The target is Peroxisomal protein 2 from Schizosaccharomyces pombe.

Target sequence: MTHNTMLQRFNGLLEPTHLYIVSVVAYSACNRPDKISGIAKEAMEHVGPSIYPKLREALVKSSPLVGFPRTINSLREMTTNIPPPFPDEFARAADADIDTGKRGKIYFEKTYGKVTQRVLRSMQSSSLDLANIALDYAYGKVLSFNEVVSPLETSLMIIAALVPQDVNPQLRGHLKGALNHGATKEQVMSARNIALEISKECGIQFKGDIETL

Starting antibody Fv, numbered sequentially along each chain: VH: EVQLVQSGAEVKKPGSSVKVSCKASGGTFSSYAISWVRQAPGQGLEWMGVIIPIFGTANYAQKFQGRVTITADESTSTAYMELSSLRSEDTAVYYCARDLWFGEDAFDIWGQGTLVTVSS VL: NFMLTQPHSVSESPGKTVTISCTRSSGSIADNYVQWYQQRPGSAPTTVIYEDNQRPSGVPDRFSGSIDSSSNSASLTISGLKTEDEADYYCQSYDSSNEEWVFGGGTKLTVL

Structure prediction before any mutation:
């Protein structure tokens, strides 16, 4: 069955802003940057030009999960095919004046709640350096900056980035973590299901069932 | 539907070793951890250790350090618990349990149990 | 290491309410989630409460869990007791300092 728009295809599963964030990040994670400009155009028509900087930030925020090469290509498709409606700015310019490491730690602790120490020790058992990079860089500089894309929207974006990668242990933590950041069970499951459908369309092969709440 | 199916009952002599298997069916093995829990006759549950297959690491209760080895074979979706230097006090039912480990606290699926009897 | 202490046994009539306590010996009960397992005679344990107060799918809402920081304890409450609720019940929590799962000693529930 074919649908012309993301809104038609996923009718009623998420509010439009969340749907577009999940969609662009899922296609980016699937290495389908060619899909992004069409979605961004639809988003601007339906929501208005103010969604453009949110989609750009969602893609930027996805970079620790998706990787820089796919993120670069996805951002380039959006910017070369759609004139930005506003001048680009350094969104994180004010971060120079704050302790982003502390902000990241607080965000990490809210994501994992009472299991925070066990998750941290599991990463450290593989590499102390990677655990520090995840806290300082991924959480500190990237995910915990929430002035453009909120903690709830960030959690839905994370789900969209992880589903195509077939990484159930990490996905399970972030499905639960999205609830801790204020998402409803329905929003979490919709984001997961949309990303799964996009992954199937893109030919992603899964080893088994993708986690649910 | 995921199930954990354990190997059959064993009778062992003091000083020997036992190796109990736990096979996951109906789901992927590497997405979660496997904990081992034993229960002596008429007694409570006692956690022995865990294997976390994605990291390839095992963690053991201090009481069993040096006597227990927990391993996993992802290709067969099977975990193993080996307890050495067996004593009569090791007579128990040994359970494996799916340990969600990441982001959630639950042993949500348990194997049927394996009786190990240690007697002369 | 901390211990989780449960009463050895409790009994109550069908239709009544029972509460099983689980007291943590050191550190705060609120620092780590508490799970509750039911074990019927001759069977493996099953989860009835996880993460303090969450019920798995298929567990009736007459099972509930709670945390009391003032007594440093967790509680399993079973309302509307049925004869099939007769079982052993174990609390469990994680010891982050020693990286071990800890079970309570167990409580035999008799439904008379």
């Amino acid at each position: 069955m074919t649908h012309n728009t993301m809104l038609q295809r996923f009718n009623g599963l998420l509010e439009p802003t969340h749907l577009y964030i999940v969609s662009v990040v899922a296609y980016s994670a699937c290495n389908r940057p060619d899909k992004i400009s069409g979605i961004a155009k639809e988003a601007m028509e339906h929501v208005g030009p103010s969604i453009y900087p949110k989609l750009r930030e969602a893609l930027v925020k996805s970079s620790p999960l998706v990787g820089f090469p796919r993120t670069i290509n996805s951002l380039r498709e959006m910017t070369t095919n759609i004139p930005p409606p506003f001048p680009d700015e350094f969104a994180r310019a004010a971060d120079a004046d704050i302790d982003t490491g502390k902000r990241g730690k607080i965000y990490f602790e809210k994501t994992y709640g009472k299991v925070t120490q066990r998750v941290l020790r599991s990463m450290q058992s593989s590499s102390l350096d990677l655990a520090n990079i995840a806290l300082d860089y991924a959480y500190g500089k990237v995910l915990s900056f929430n002035e453009v894309v909120s903690p709830l929207e960030t959690s839905l974006m994370i789900i969209a980035a992880l589903v195509p990668q077939d990484v159930n242990p990490q996905l399970r933590g972030h499905l639960k973590g999205a609830l801790n950041h204020g998402a409803t069970k329905e929003q979490v499951m919709s984001a997961r299901n949309i990303a799964l459908e996009i992954s199937k369309e893109c030919g992603i092969q899964f080893k088994g069932d993708i986690e649910t709440l | 539907e995921v199930q954990l199916v354990q190997s059959g009952a064993e009778v062992k002599k003091p000083g020997s070793s036992v190796k109990v298997s736990c096979k996951a069916s109906g789901g992927t093995f590497s997405s979660y951890a496997i904990s081992w829990v034993r229960q002596a006759p008429g007694q409570g549950l006692e956690w022995m250790g865990v294997i976390i297959p994605i990291f390839g690491t095992a963690n053991y209760a201090q009481k069993f350090q040096g006597r227990v080895t927990i391993t996993a074979d992802e290709s067969t979706s099977t975990a193993y618990m080996e307890l050495s230097s067996l004593r009569s006090e090791d007579t128990a039912v040994y359970y494996c349990a799916r340990d969600l480990w990441f982001g959630e606290d639950a042993f949500d699926i348990w194997g049927q149990g394996t009786l190990v009897t240690v007697s002369s | 290491n901390f211990m989780l202490t449960q009463p050895h046994s409790v009994s109550e009539s069908p239709g009544k309410t029972v509460t099983i306590s689980c007291t943590r010996s050191s550190g705060s009960i609120a620092d780590n989630y508490v799970q509750w397992y039911q074990q019927r005679p001759g069977s493996a344990p099953t989860t009835v409460i996880y993460e303090d107060n969450q019920r798995p799918s298929g567990v009736p809402d007459r099972f509930s869990g709670s945390i009391d920081s003032s007594s440093n304890s967790a509680s399993l409450t079973i309302s509307g007791l049925k004869t099939e609720d007769e079982a052993d019940y174990y609390c469990q929590s994680y010891d982050s300092s020693n990286e071990e799962w800890v079970f309570g000693g167990g409580t035999k529930l008799t439904v008379l």

All structures and binding effects here are computed predictions that only experiments could confirm.

## Candidate 1

Heavy F102Y + light Y33E is predicted to bind far more weakly than the starting design. Originally, heavy F102 rests against target P169, and light Y33 against target K114 and V115. The new complex cannot be modelled reliably, so contacts do not explain the loss.

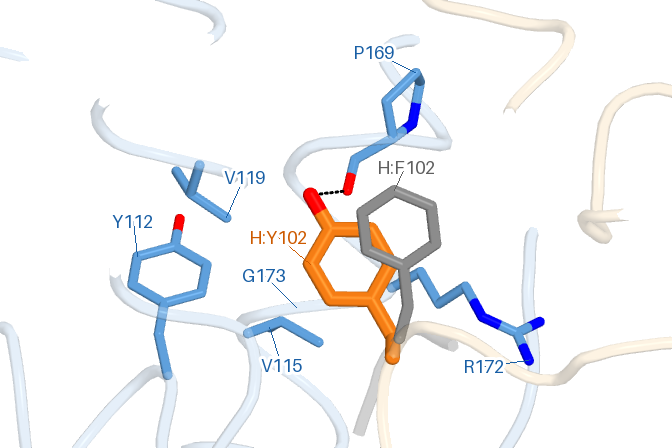
Heavy F102Y near target P169 and R172, with the old binder overlaid on the new pose (old side chain gray, new orange, target blue). Here and below, any dashes link polar atoms that lie close in one sampled model; some don't hold up in repeat predictions, and the text doesn't count them.

## Candidate 2

With light D52Q+W101V, predicted affinity falls sharply. The substitutions remove an acid paired with target K114 and a ring lying against target R118. Either loss could matter, but no dependable pose emerges.

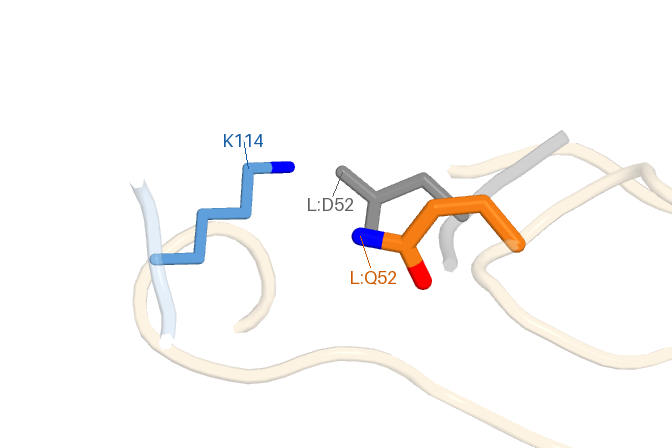
Light D52Q with target K114.

## Candidate 3

Heavy S31D + light E99H is predicted to bind more tightly and becomes the running best. Heavy D31 keeps the backbone hydrogen bond to target R172, adds a hydrogen bond to N168, and nestles against N168 and P169. Light H99 still touches target R121 but gives up the salt bridge, while heavy D99 gains one with target R118. The gains plausibly outweigh the loss.

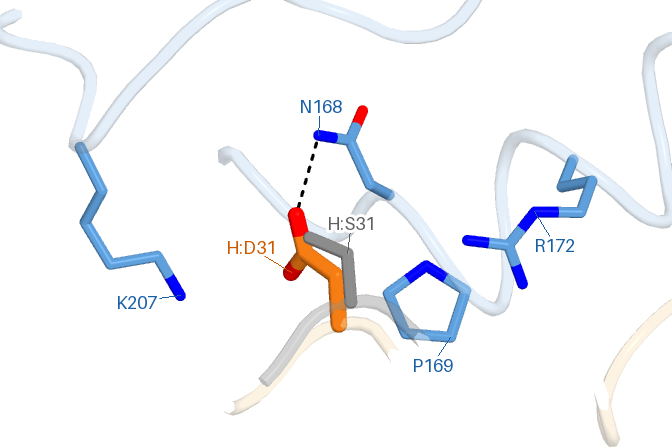
Heavy S31D with target N168, P169 and R172.

## Candidate 4

The calculation slightly disfavors heavy L100Y+A106Y+I109Y. Heavy Y100 meets target R172 more fully than leucine does and makes a backbone hydrogen bond to target R118; the other tyrosines make little or no contact. Heavy D31 loses its bond to target R172, which may help offset the gains.

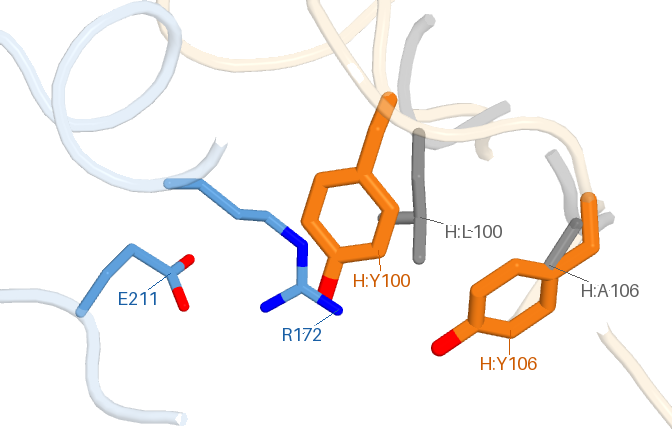
Heavy L100Y+A106Y with target R172 and E211.

## Candidate 5

Heavy D31S+N59D is a slightly poorer predicted binder. Heavy D59 turns a glancing contact with target R121 into a salt bridge, but restoring heavy S31 gives up the contacts with target N168. The new charge pair apparently falls short of compensating.

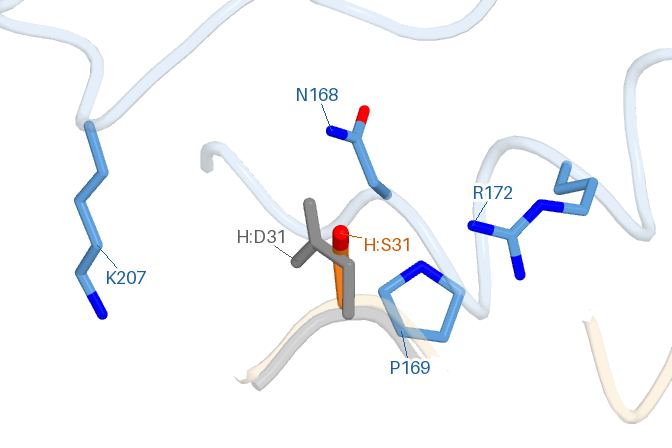
Heavy D31S with target N168, P169 and R172.

## Candidate 6

Light D31W+E51Y+H99D is expected to be a much weaker binder. In the running best, light D31 grazes target K114, light E51 pairs with target K176, and light H99 leans on target R121. The altered antibody has no reliable placement, leaving the cause unresolved.

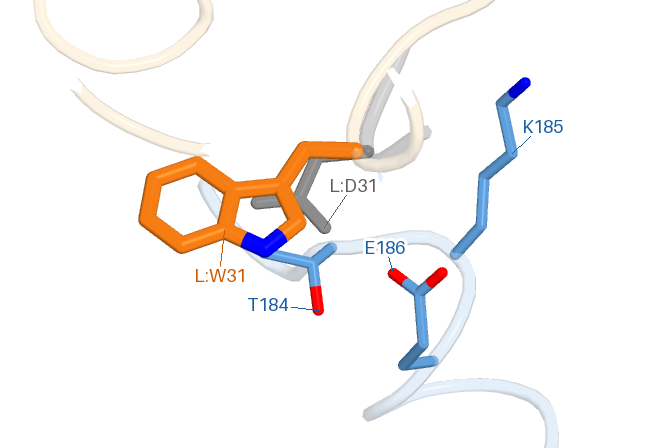
Light D31W with target T184, K185 and E186, the old binder overlaid on the new pose.

## Candidate 7

Predicted affinity rises sharply with heavy E104Y+A106Y+I109Y, and all three are carried forward. Where glutamate lies against target K176 alone, heavy Y104 spans R172 and K176; a broad ring suits the long carbon stems of these basic residues. Hydrogen bonds also appear from heavy T57 to target S125 and from the heavy G103 backbone to target K176. Heavy Y106 and Y109 make no lasting contact, so heavy Y104 is the likeliest contributor, although it is not tested alone.

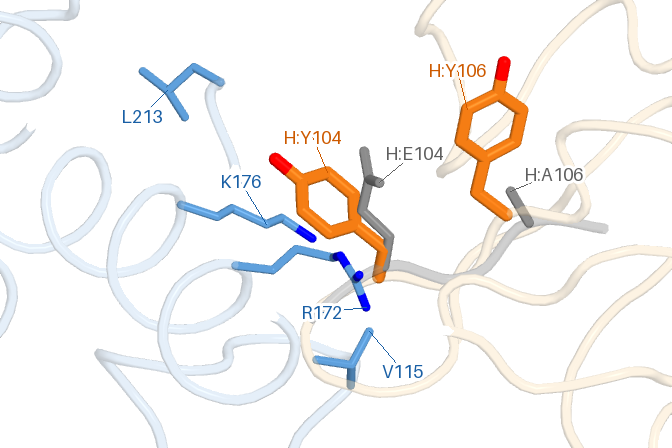
Heavy E104Y+A106Y with target V115, R172 and K176.

## Candidate 8

Heavy T28R+A33T is predicted to bind more weakly. Heavy R28 replaces faint contacts with a salt bridge to target D166 and closer contact with K207, while heavy T33 only brushes target R118. However, heavy Y32, T57 and F102 lose contacts with target R172, S125 and Q170, respectively, suggesting a cost spread across the interface.

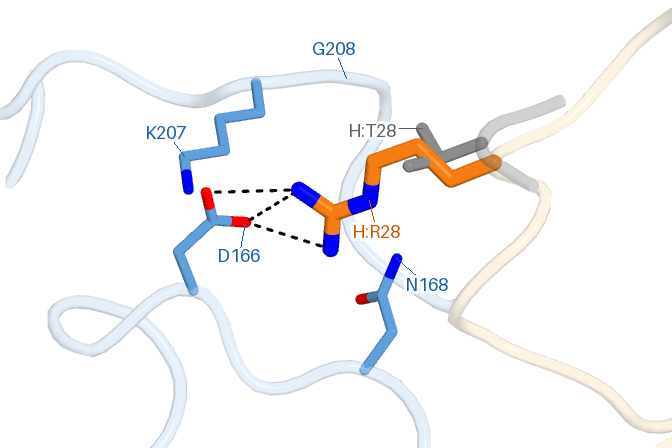
Heavy T28R with target D166 and K207.

## Candidate 9

Heavy Y32Q+D99Y+D105A + light W101Y is strongly disfavored by the calculation. It removes both acids paired with target R118, shrinks the ring beside that arginine, and takes a ring away from target R172. Dismantling the surroundings of R118 is a plausible cause, but there is no trustworthy pose to confirm it.

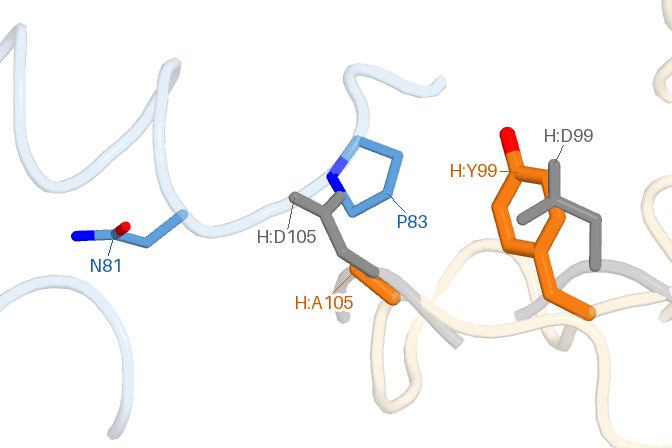
Heavy D99Y+D105A with target N81 and P83, the old binder overlaid on the new pose.

## Candidate 10

With heavy T28K alone, predicted affinity falls slightly. Unlike threonine, lysine forms a salt bridge with target D166 and lies along K207, but heavy L100 loses its backbone hydrogen bond to target R172. An added salt bridge need not help, perhaps because pairing charges costs them favorable interactions with water.

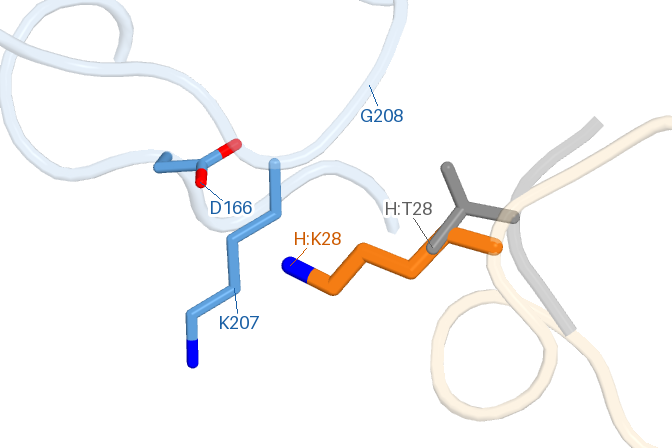
Heavy T28K with target D166, K207 and G208.

## Candidate 11

Heavy T28R+V50E+W101Y+F102W + light N98D is a slightly better predicted binder and becomes the running best. Heavy W102 keeps phenylalanine's contacts with target Y112, V119, P169 and Q170, extends to S122 and M123, and hydrogen-bonds to Y112. Tryptophan suits this partly nonpolar site with its larger surface and ring NH.

The smaller heavy Y101 retains target P169 but leaves S122. Heavy R28 and E50 add salt bridges to target D166 and R118, respectively, while light D98 stays out of contact. The small gain cannot be assigned to any one substitution.

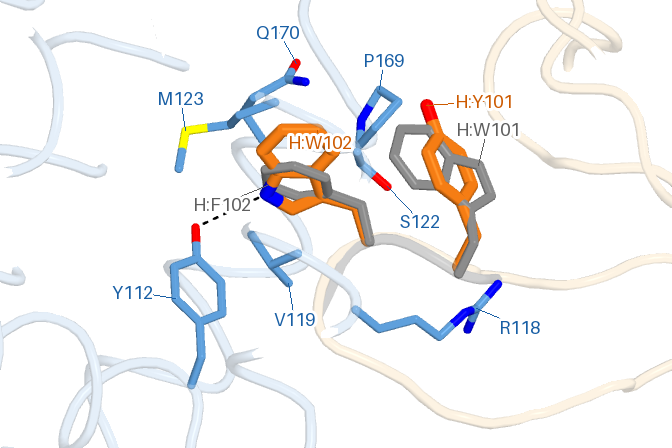
Heavy W101Y+F102W with target Y112, S122, M123 and P169.

## Candidate 12

Heavy E50V+T57A + light D98N leaves predicted affinity about the same, so the running best stands. Heavy position 57 skims target S125 either way, and light 98 remains uninvolved. The salt bridge from heavy E50 to target R118 seems dispensable, possibly because heavy D99 and D105 already pair with that arginine.

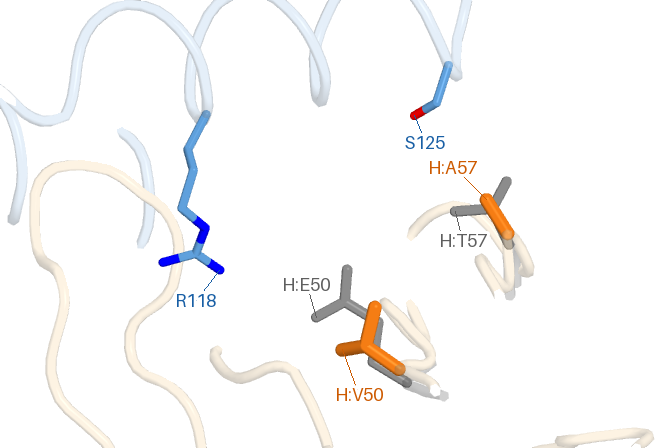
Heavy E50V+T57A with target R118 and S125.

## Candidate 13

Heavy D99W+Y104I is predicted to bind much more weakly. Heavy W99 touches target R118 but cannot replace aspartate's salt bridge. Heavy I104 keeps target R172 while losing K176 and the backbone bond to R118. Heavy D31 also loses its bonds to target N168 and R172, so the damage probably extends beyond the substituted sites.

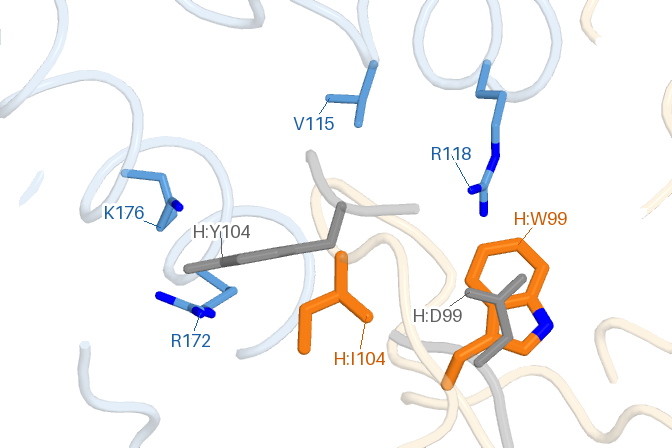
Heavy D99W+Y104I with target R118, R172 and K176.

## Candidate 14

Light E51Y on its own is expected to be a far weaker binder. Tyrosine rests against target K176 where glutamate forms a salt bridge, and the backbone bond from heavy G103 to that lysine disappears. New contacts elsewhere do not compensate, suggesting that this position needs its negative charge. The same substitution may help explain candidate 6.

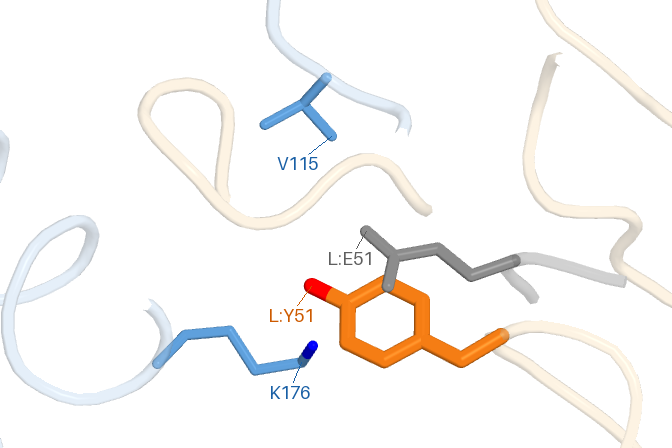
Light E51Y with target V115 and K176.

## Candidate 15

Heavy E50V+F55S + light D98N is neither clearly favored nor disfavored by the calculation, and is not kept. The heavy E50 salt bridge to target R118 again looks expendable, and light 98 makes no lasting contact. Heavy F55 only grazes target S126 and Q170, so serine probably sacrifices little.

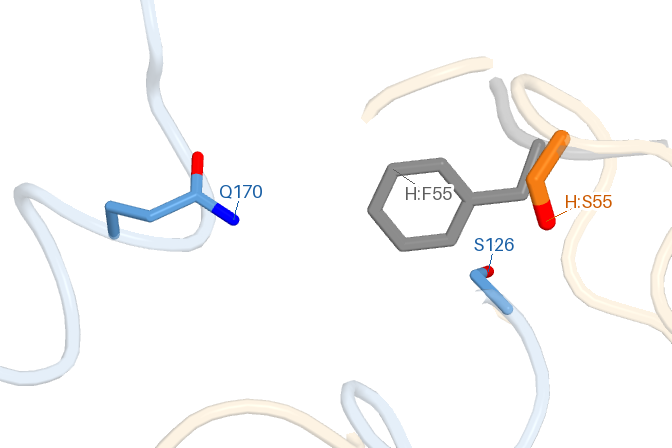
Heavy F55S with target S126 and Q170.

## What the predictions favor

Candidate 11 is the best overall, with a confidently modelled interface and far higher predicted affinity than the start. It carries heavy T28R+S31D+V50E+W101Y+F102W+E104Y+A106Y+I109Y and light N98D+E99H.

Final sequence: VH: EVQLVQSGAEVKKPGSSVKVSCKASGGRFSDYAISWVRQAPGQGLEWMGEIIPIFGTANYAQKFQGRVTITADESTSTAYMELSSLRSEDTAVYYCARDLYWGYDYFDYWGQGTLVTVSS VL: NFMLTQPHSVSESPGKTVTISCTRSSGSIADNYVQWYQQRPGSAPTTVIYEDNQRPSGVPDRFSGSIDSSSNSASLTISGLKTEDEADYYCQSYDSSDHEWVFGGGTKLTVL

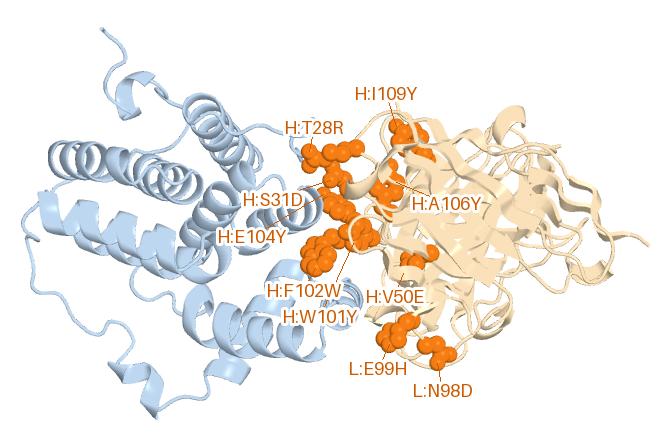
The final complex, with the target pale blue, the binder pale orange and side chains that differ from the start as orange spheres.

The predictions favor acids and aromatic rings around this target's basic residues. The clearest case is light E51 opposite target K176. Combined substitutions also support heavy D99, heavy D105 and light W101 around target R118, and light D52 and Y33 beside target K114.

The favored designs place tyrosine at heavy 104 across target R172 and K176, a large aromatic at heavy 102 against target Y112, V119 and P169, and aspartate at heavy 31 beside target N168. Heavy 50, 55 and 57 and light 98 appear tolerant of change.

The calculations argue against trading the central acids for bulky rings, stripping away well-seated aromatics, or adding outlying salt bridges at the expense of existing hydrogen bonds.